# Reshaping a nanobody against a gammaproteobacterial peptidase

The starting design is a nanobody (VHH) of 121 residues, and its target is a peptidase from Gammaproteobacteria, possibly a single domain of that protein. Nothing here was measured: the structures and the outcomes are all computed predictions.

Target sequence: MFKGWRYVYFTALWLAVAGQAAAHDLSHDEALKLHKKGKILSSQTFIDHALERHPKARLLELELEKKHHRYIYEVELLTVHGQVRELKFDASSGELLEDEEDD

Starting nanobody: QVQLVESGGGLVQAGGSLRLSCAASGFTYGYQTTHWYRQAPGKEREWVAAISTGSGVTHYADSVKGRFTISRDNAKNTVYLQMNSLKPEDTAVYYCNVQEILFFFYVEDYWGQGTQVTVSS

The two are predicted to dock like this:
């Protein structure tokens, strides 16, 4: 009987810890938990602001990111001219932080 | 099953009016902004108007501003485009479009099949 089972289990645990929740994006469940705790505003708030600024655009991608002690909600839009815009909001205050071409 | 059904298109004389409807059903999480687009033969699809589901804020293309009014009946889950002072240049197939946010982050895009508007001089 081999020691490979302990090694395989250890590598799987490493991948799970390294990969998912902390580095770039929060999960749906994490976002809901933060919202229920009053730590972040609803996604509707940021989406409404983004589309008010860019009313002809369509949503492409939505993300919630933790950066130090801030939560950043990111909205990617596609304009009618094929340009991609990226907006970033402070998810707690609703403040628009960035509205840039994402090329 | 998500469905968008446009209706209210037809033939009308210049200066006339039509009201288009976009009836939405089958959404799990609701949808955000309803857009109207139009496409004339041989032309690119062009954006016409939008209404935000949350705030109810409306937006219009310059070519239709002051003539068209977008509105929403929440009880019927239906968006309307009231088109007044119609011109031959408004002749097109009109499409409604909505986007649904799934699982907080996932965006799904839905289009109706279109309704024909023909404005004769």
């Amino acid at each position: 009987m081999f020691k490979g089972w302990r090694y395989v289990y250890f590598t799987a645990l490493w991948l799970a810890v390294a990969g998912q929740a902390a580095a770039h994006d929060l999960s749906h469940d994490e976002a809901l938990k933060l919202h229920k705790k009053g730590k972040i505003l609803s996604s509707q708030t940021f989406i409404d602001h983004a589309l008010e600024r860019h009313p002809k655009a369509r949503l492409l991608e939505l993300e919630l990111e933790k950066k130090h002690h801030r939560y950043i909600y990111e909205v990617e839009l596609l304009t009618v001219h094929g340009q991609v815009r990226e907006l970033k909001f402070d998810a707690s205050s609703g403040e628009l932080l960035e509205d840039e071409e994402d090329d | 099953q998500v469905q968008l059904v446009e209706s209210g298109g037809g033939l009308v004389q210049a200066g006339g009016s039509l009201r288009l409807s976009c009836a939405a059903s089958g959404f799990t999480y609701g949808y955000q902004t309803t857009h109207w687009y139009r496409q004339a033969p041989g032309k690119e699809r062009e954006w016409v108007a939008a209404i935000s589901t949350g705030s109810g804020v409306t937006h219009y293309a310059d070519s239709v501003k002051g003539r068209f009014t977008i509105s929403r009946d929440n009880a019927k889950n239906t968006v309307y485009l009231q088109m007044n002072s119609l011109k031959p240049e408004d002749t097109a197939v009109y499409y409604c479009n909505v986007q649904e946010i799934l699982f907080f982050f996932y965006v799904e895009d839905y289009w109706g099949q279109g309704t024909q508007v023909t404005v004769s001089s």

Residues are numbered sequentially along each chain, with no antibody numbering scheme. Of the nanobody's three binding loops, CDR3 stands out for its hydrophobic run of Ile101, Leu102, Phe103, Phe104, Phe105, Tyr106 and Val107. How this design sits on the target is uncertain, because the prediction finds no reliable placement for it. Each mutant is compared with the baseline, meaning the best design so far.

## Side chains across the three loops

F105W, in the middle of CDR3, decreases predicted affinity. Tryptophan keeps the position aromatic while adding bulk and a hydrogen bond donor. Neither version has a dependable position on the target, so the loss cannot be traced to a contact.

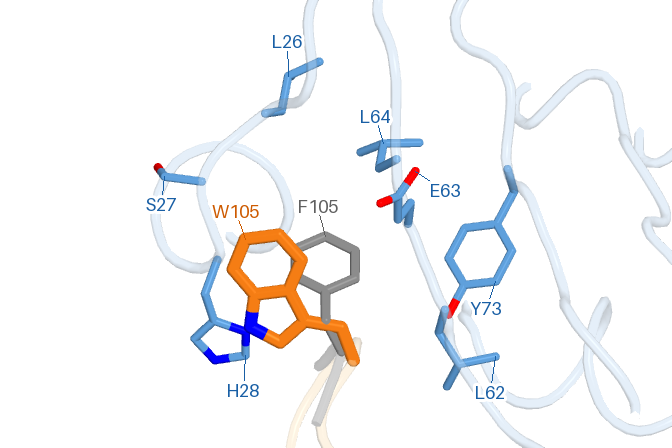
F105W is shown near target His28, Leu62, Glu63 and Tyr73, with the old side chain in gray, the new one in orange and target residues in blue. The close-ups each come from a single predicted structure, whose polar contacts are dashed; the discussion ignores those that don't recur across predictions.

In CDR2, G54L is predicted to be neutral. Replacing glycine with leucine adds a hydrophobic side chain and restricts the backbone, but the placement stays uncertain and Gly54 is kept.

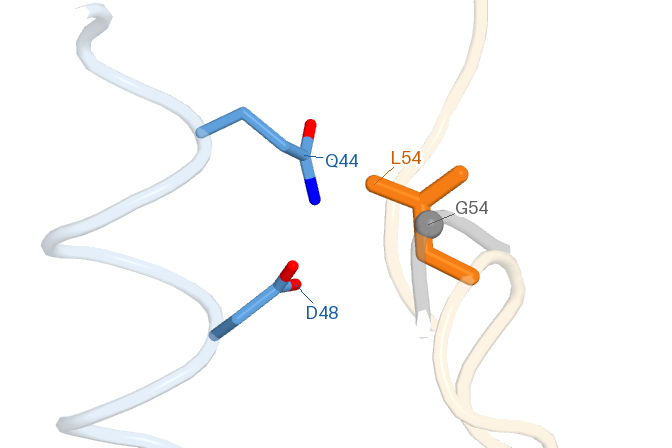
G54L is shown with target Gln44 and Asp48.

With D109E, near the end of CDR3, computed binding goes down. Glutamate holds the same negative charge one methylene farther out. Reach may therefore matter here, although there are no reliable contacts to check this against.

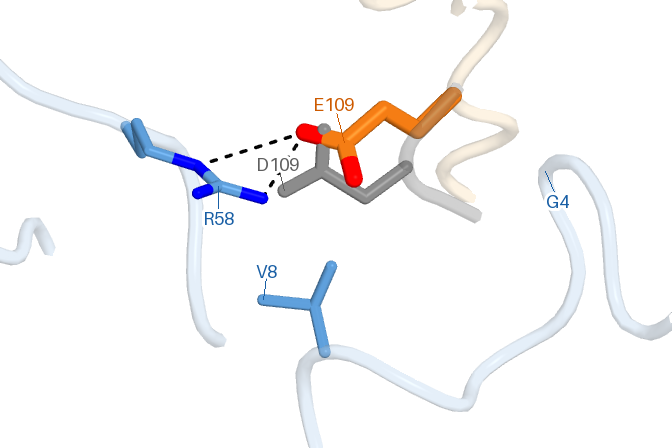
D109E appears with target Gly4, Val8 and Arg58.

The CDR3 substitution F103L leaves predicted affinity about the same. Leucine is still hydrophobic but has no ring, which suggests that the ring contributes little to this still unsettled complex.

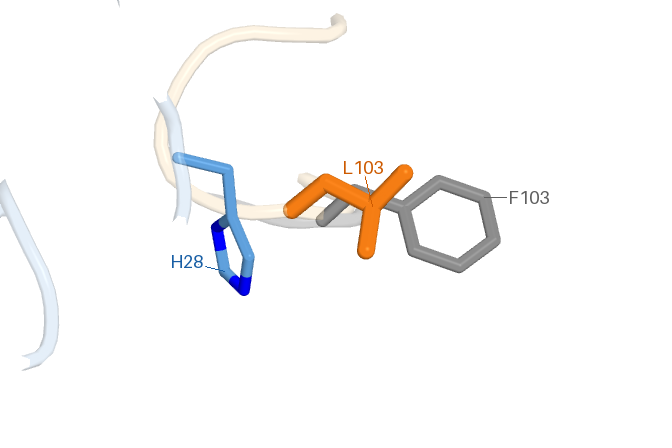
F103L is drawn beside target His28.

H35F, at the end of the binder's CDR1, comes out behind in the prediction. Phenylalanine offers a ring without histidine's ability to form hydrogen bonds. That could be the cost, but neither structure is trustworthy enough to tell.

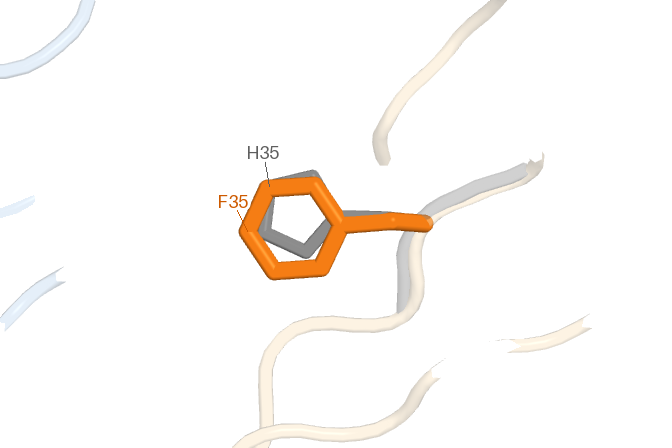
H35F is shown with the old binder laid onto the new pose and no target residue close enough to draw.

At the base of CDR3, Q99V is inferior by the score. A polar amide gives way to a short, branched hydrocarbon, removing both reach and hydrogen bonding. The binder still has no clear seat on the target.

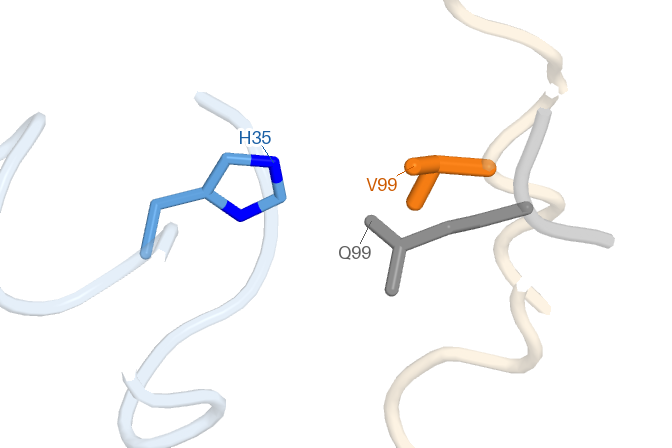
Q99V is shown with target His35, the old binder laid onto the new pose.

Q32R in CDR1 is predicted to be deleterious. Arginine brings extra length and a positive charge, but with the orientation unresolved, the reason for the decline is unknown.

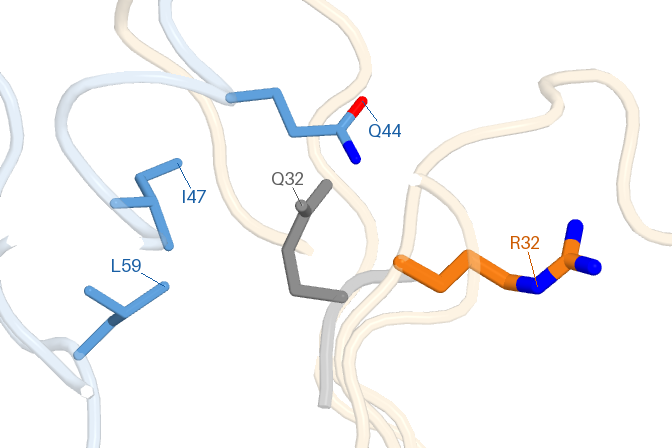
Q32R appears with target Gln44, Ile47 and Leu59.

When CDR3 carries F104L, predicted affinity decreases. The same exchange is neutral one residue earlier, so a large ring seems to matter more at position 104. No dependable contacts are available for this comparison.

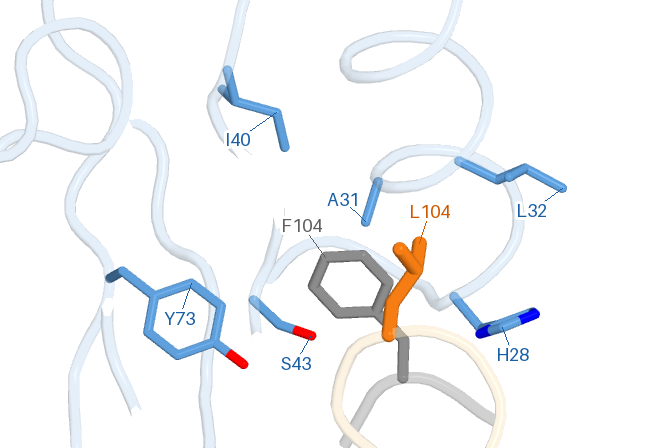
F104L is drawn among target His28, Ala31, Leu32, Ile40, Ser43 and Tyr73.

Q99K, back at the base of CDR3, sends computed binding down. Lysine is long and polar, yet it fares poorly as valine does, hinting that the glutamine amide itself is useful. The placement remains uncertain, and the starting design is still the baseline.

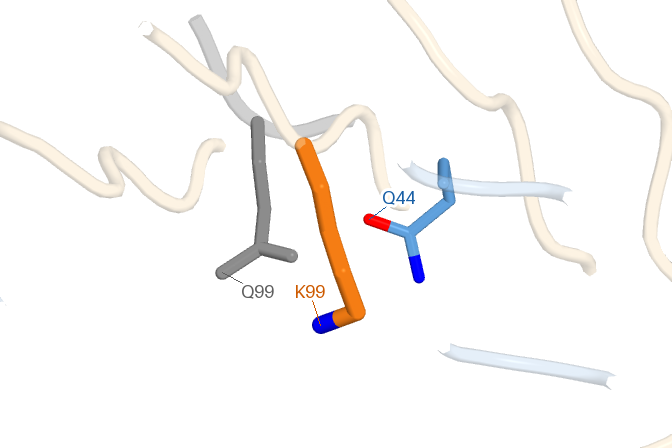
Q99K is shown with target Gln44, the old binder laid onto the new pose.

The CDR1 mutant T33P is inferior by the score. Proline removes a hydroxyl and the backbone NH and constrains the chain. It may distort the loop, though neither model is firm enough to show an effect on the interface.

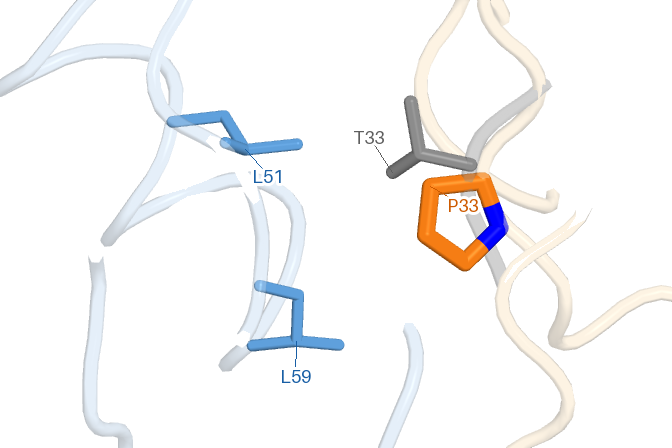
T33P is shown with target Leu51 and Leu59, the old binder laid onto the new pose.

## CDR2, CDR3 and the target surface facing them

S52T in CDR2 and F105V in CDR3, made together, increase predicted affinity, and both enter the baseline. The nanobody now adopts a credible position. Its Val105 rests against target His28 and the strand residues Leu62 and Glu63, while its Thr52 only grazes Asp48 and Leu51 on a target helix.

A preference for a compact side chain at position 105 would fit both this gain and the loss with tryptophan. However, neither substitution is tested alone, so the credit belongs to the pair.

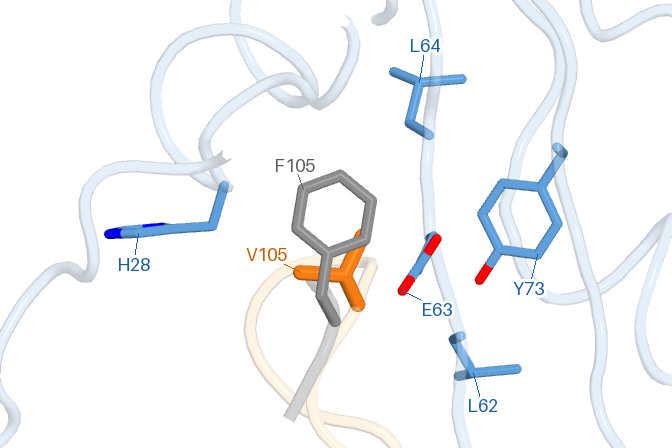
F105V is shown with target His28, Leu62, Glu63, Leu64 and Tyr73, the old binder laid onto the new pose.

Combining F103T and V107R in CDR3 makes computed binding go down sharply. In the baseline, binder Phe103 leans on target His28, and binder Val107 lies against target Leu59 and Leu62. The mutant loses its defined placement altogether. Pressing a charged arginine against leucines is plausibly costly, but that effect cannot be separated from the change at position 103.

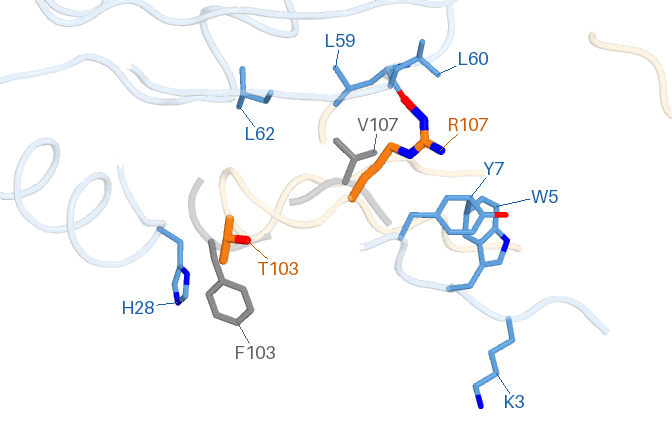
V107R and F103T appear with target residues including His28, Leu59, Leu60 and Leu62.

The CDR3 pair F104H and D109Q comes out far behind in the prediction. Binder Phe104 normally nestles among target Ala31, His35, Ile40, Ser42, Ser43 and Tyr73, and also makes a backbone hydrogen bond to Tyr73. Binder Asp109 forms a salt bridge with target Arg58.

Histidine is smaller and more polar than phenylalanine, glutamine lacks the charge for a salt bridge, and the mutant can no longer be placed reliably. Either change could be responsible, especially as F104L and D109E are each unfavorable in the starting design.

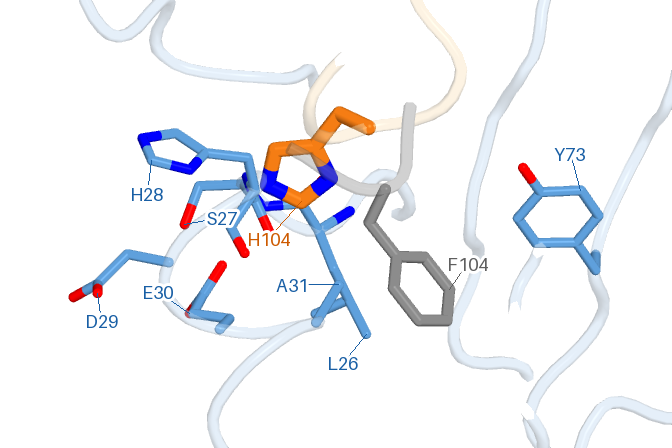
F104H is shown with target residues including His28, Ala31 and Tyr73, the mutant laid onto the earlier design's pose.

With V107I in CDR3, predicted affinity increases greatly, and the substitution is carried forward. Valine reaches target Leu59 and Leu62, whereas isoleucine keeps those contacts and extends along the strand to Leu60 and Glu61. Its extra carbon probably fills space against this leucine-rich stretch while preserving valine's branching close to the backbone.

The rest of the loop adjusts too. Binder Phe104 gains packing against target Leu32 and gives up packing against Tyr73, and binder Tyr106 gains a hydrogen bond to target His28. Even a very conservative substitution can alter the fit several residues away.

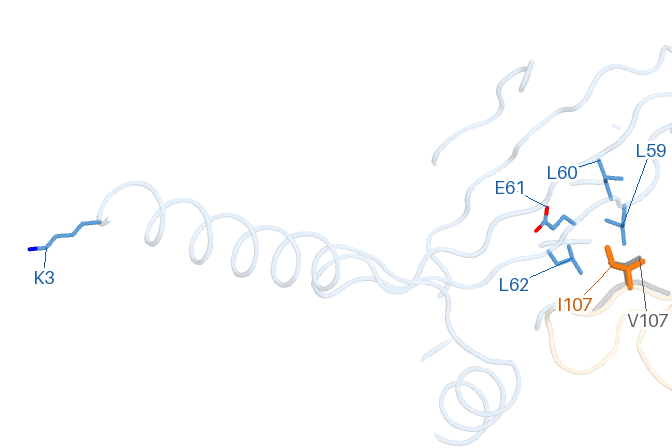
V107I is drawn with target Lys3, Leu59, Leu60, Glu61 and Leu62.

T52N in CDR2 is predicted to be strongly deleterious. Asparagine, like threonine, only brushes target Asp48 and Leu51, so the local contacts do not explain the drop. The losses appear elsewhere: binder Tyr31 no longer packs against target Asp48, binder Phe104 parts from target Leu32, and binder Val105 from target His28. Position 52 may influence how the whole nanobody is seated, and Thr52 stays.

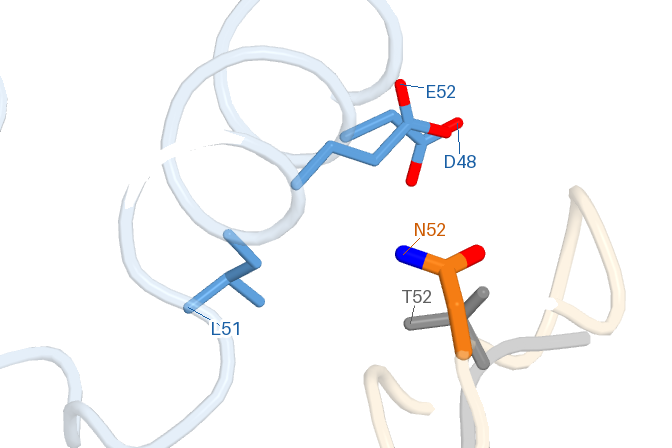
T52N is shown with target Asp48, Leu51 and Glu52, the old binder laid onto the new pose.

F103G in CDR3 comes out ahead in the prediction and joins the baseline. The ring's contact with target His28 disappears, and the glycine backbone instead forms a hydrogen bond to target Ser43. Next door, binder Phe104 adds packing against target Leu41 and recovers it against Tyr73. In exchange, binder Val105 loses contact with target Leu62, and binder Tyr106 loses its hydrogen bond to His28.

Glycine allows backbone angles that other residues disfavor, and it may let the loop seat Phe104 more fully. A dispensable ring at position 103 also fits the neutral result of F103L.

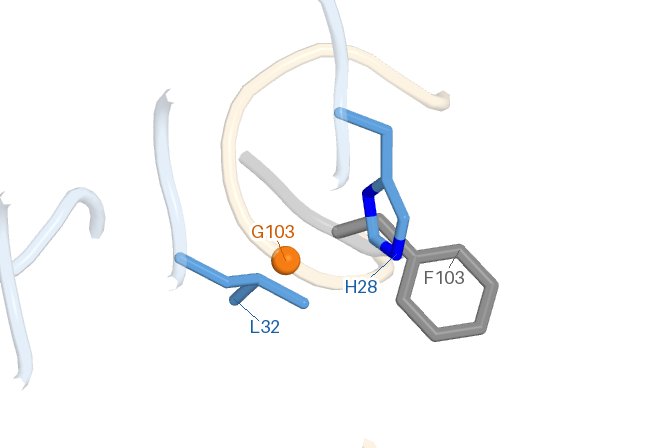
F103G appears with target His28 and Leu32.

## Positions along the target's helices

The CDR2 substitution G54S leaves computed binding essentially unchanged. Glycine makes only glancing contact with target Gln44 and Asp48, while serine forms hydrogen bonds to both and packs against Gln44. Such bonds may merely replace those that the polar groups would make with water. Since leucine is also neutral here in the starting design, the position seems tolerant, and the baseline keeps Gly54.

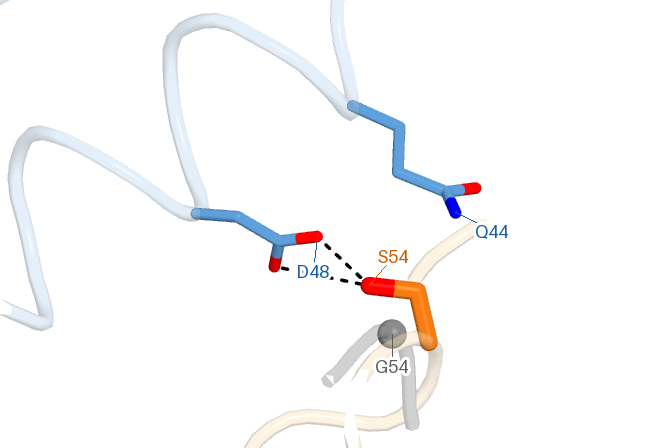
G54S is drawn with target Gln44 and Asp48.

Together, T33I in CDR1 and F104Y in CDR3 are predicted to be neutral. Binder Thr33 touches target Leu51, and isoleucine reaches Leu59 as well. Tyr104 retains the contacts of Phe104 and adds hydrogen bonds to target His35 and the backbone of Leu41. The cost of taking a hydroxyl out of water may offset these bonds, or the two substitutions may cancel each other. Neither is adopted.

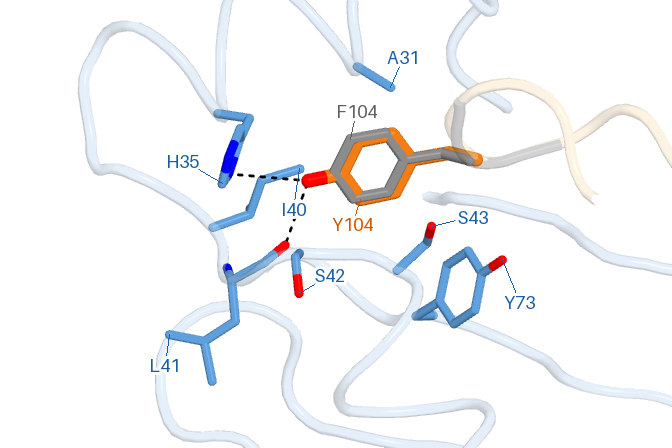
F104Y is shown among target Ala31, His35, Ile40, Leu41, Ser42, Ser43 and Tyr73.

T33I on its own is level with the baseline by the score, so Thr33 remains. Isoleucine again adds target Leu59 to the existing contact with Leu51, without any evident benefit. This result also suggests that F104Y is roughly neutral in the double mutant, with little gain or loss to cancel.

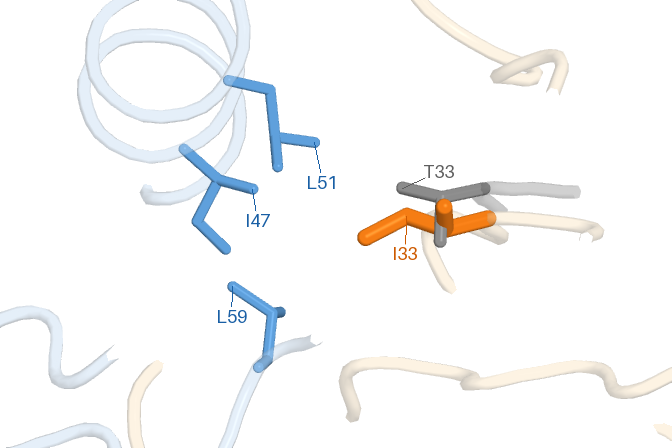
T33I appears with target Ile47, Leu51 and Leu59.

## The interface as a whole

The best design carries S52T, F103G, F105V and V107I. It comes out far ahead of the starting nanobody in the prediction, and its interface is modelled with moderate confidence.

Final nanobody: QVQLVESGGGLVQAGGSLRLSCAASGFTYGYQTTHWYRQAPGKEREWVAAITTGSGVTHYADSVKGRFTISRDNAKNTVYLQMNSLKPEDTAVYYCNVQEILGFVYIEDYWGQGTQVTVSS

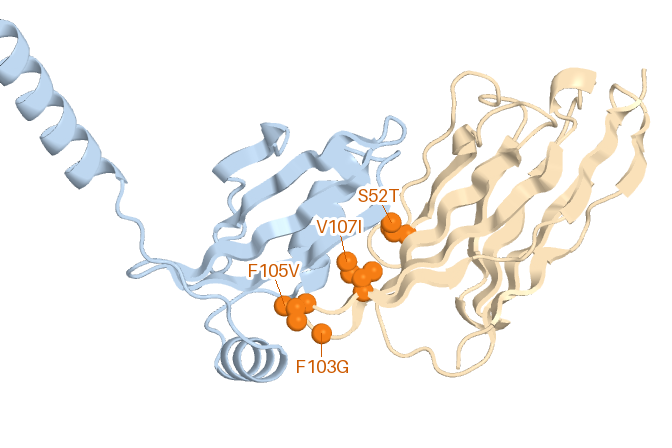
The whole final complex is shown with the target in pale blue, the binder in pale orange and the side chains changed by S52T, F103G, F105V and V107I as orange spheres.

The predictions favor a binder whose CDR3 fits two neighboring surfaces. One is the pocket lined by target Ala31, Leu32, His35, Ile40 through Ser43, and Tyr73. It suits a large aromatic residue at binder position 104, either phenylalanine or apparently tyrosine, with glycine beside it at 103. The other is the target strand from Leu59 to Glu63, which suits the branched hydrophobic side chains of binder Ile101, Val105 and Ile107. Isoleucine at 107 gives the clearest gain from a single substitution. Binder Val105 and Tyr106 also cover target His28.

Polar contacts surround this core. Binder Asp109 pairs with target Arg58, against which binder His35, Tyr37 and Trp111 also pack. Binder His35 and Gln99 form hydrogen bonds to the target backbone at Ala57 and Leu59, respectively, which may explain why replacing them is unfavorable. Along the adjoining target helix, binder Tyr31 and the backbone of Ser55 bond to Asp48, and binder Thr33 meets Leu51. Threonine is much preferred to asparagine at binder position 52, despite its faint contact.

The predictions argue against leucine at 104, tryptophan at 105, glutamate at 109, arginine at 32 and proline at 33, although these results come from designs with uncertain placement. The pairs F103T with V107R and F104H with D109Q are strongly disfavored. Extra hydrogen bonds at 54 or 104 and extra packing at 33 bring no evident reward. The modelled target responds best to closely fitted hydrophobic side chains in CDR3, with the surrounding salt bridge and backbone hydrogen bonds left intact.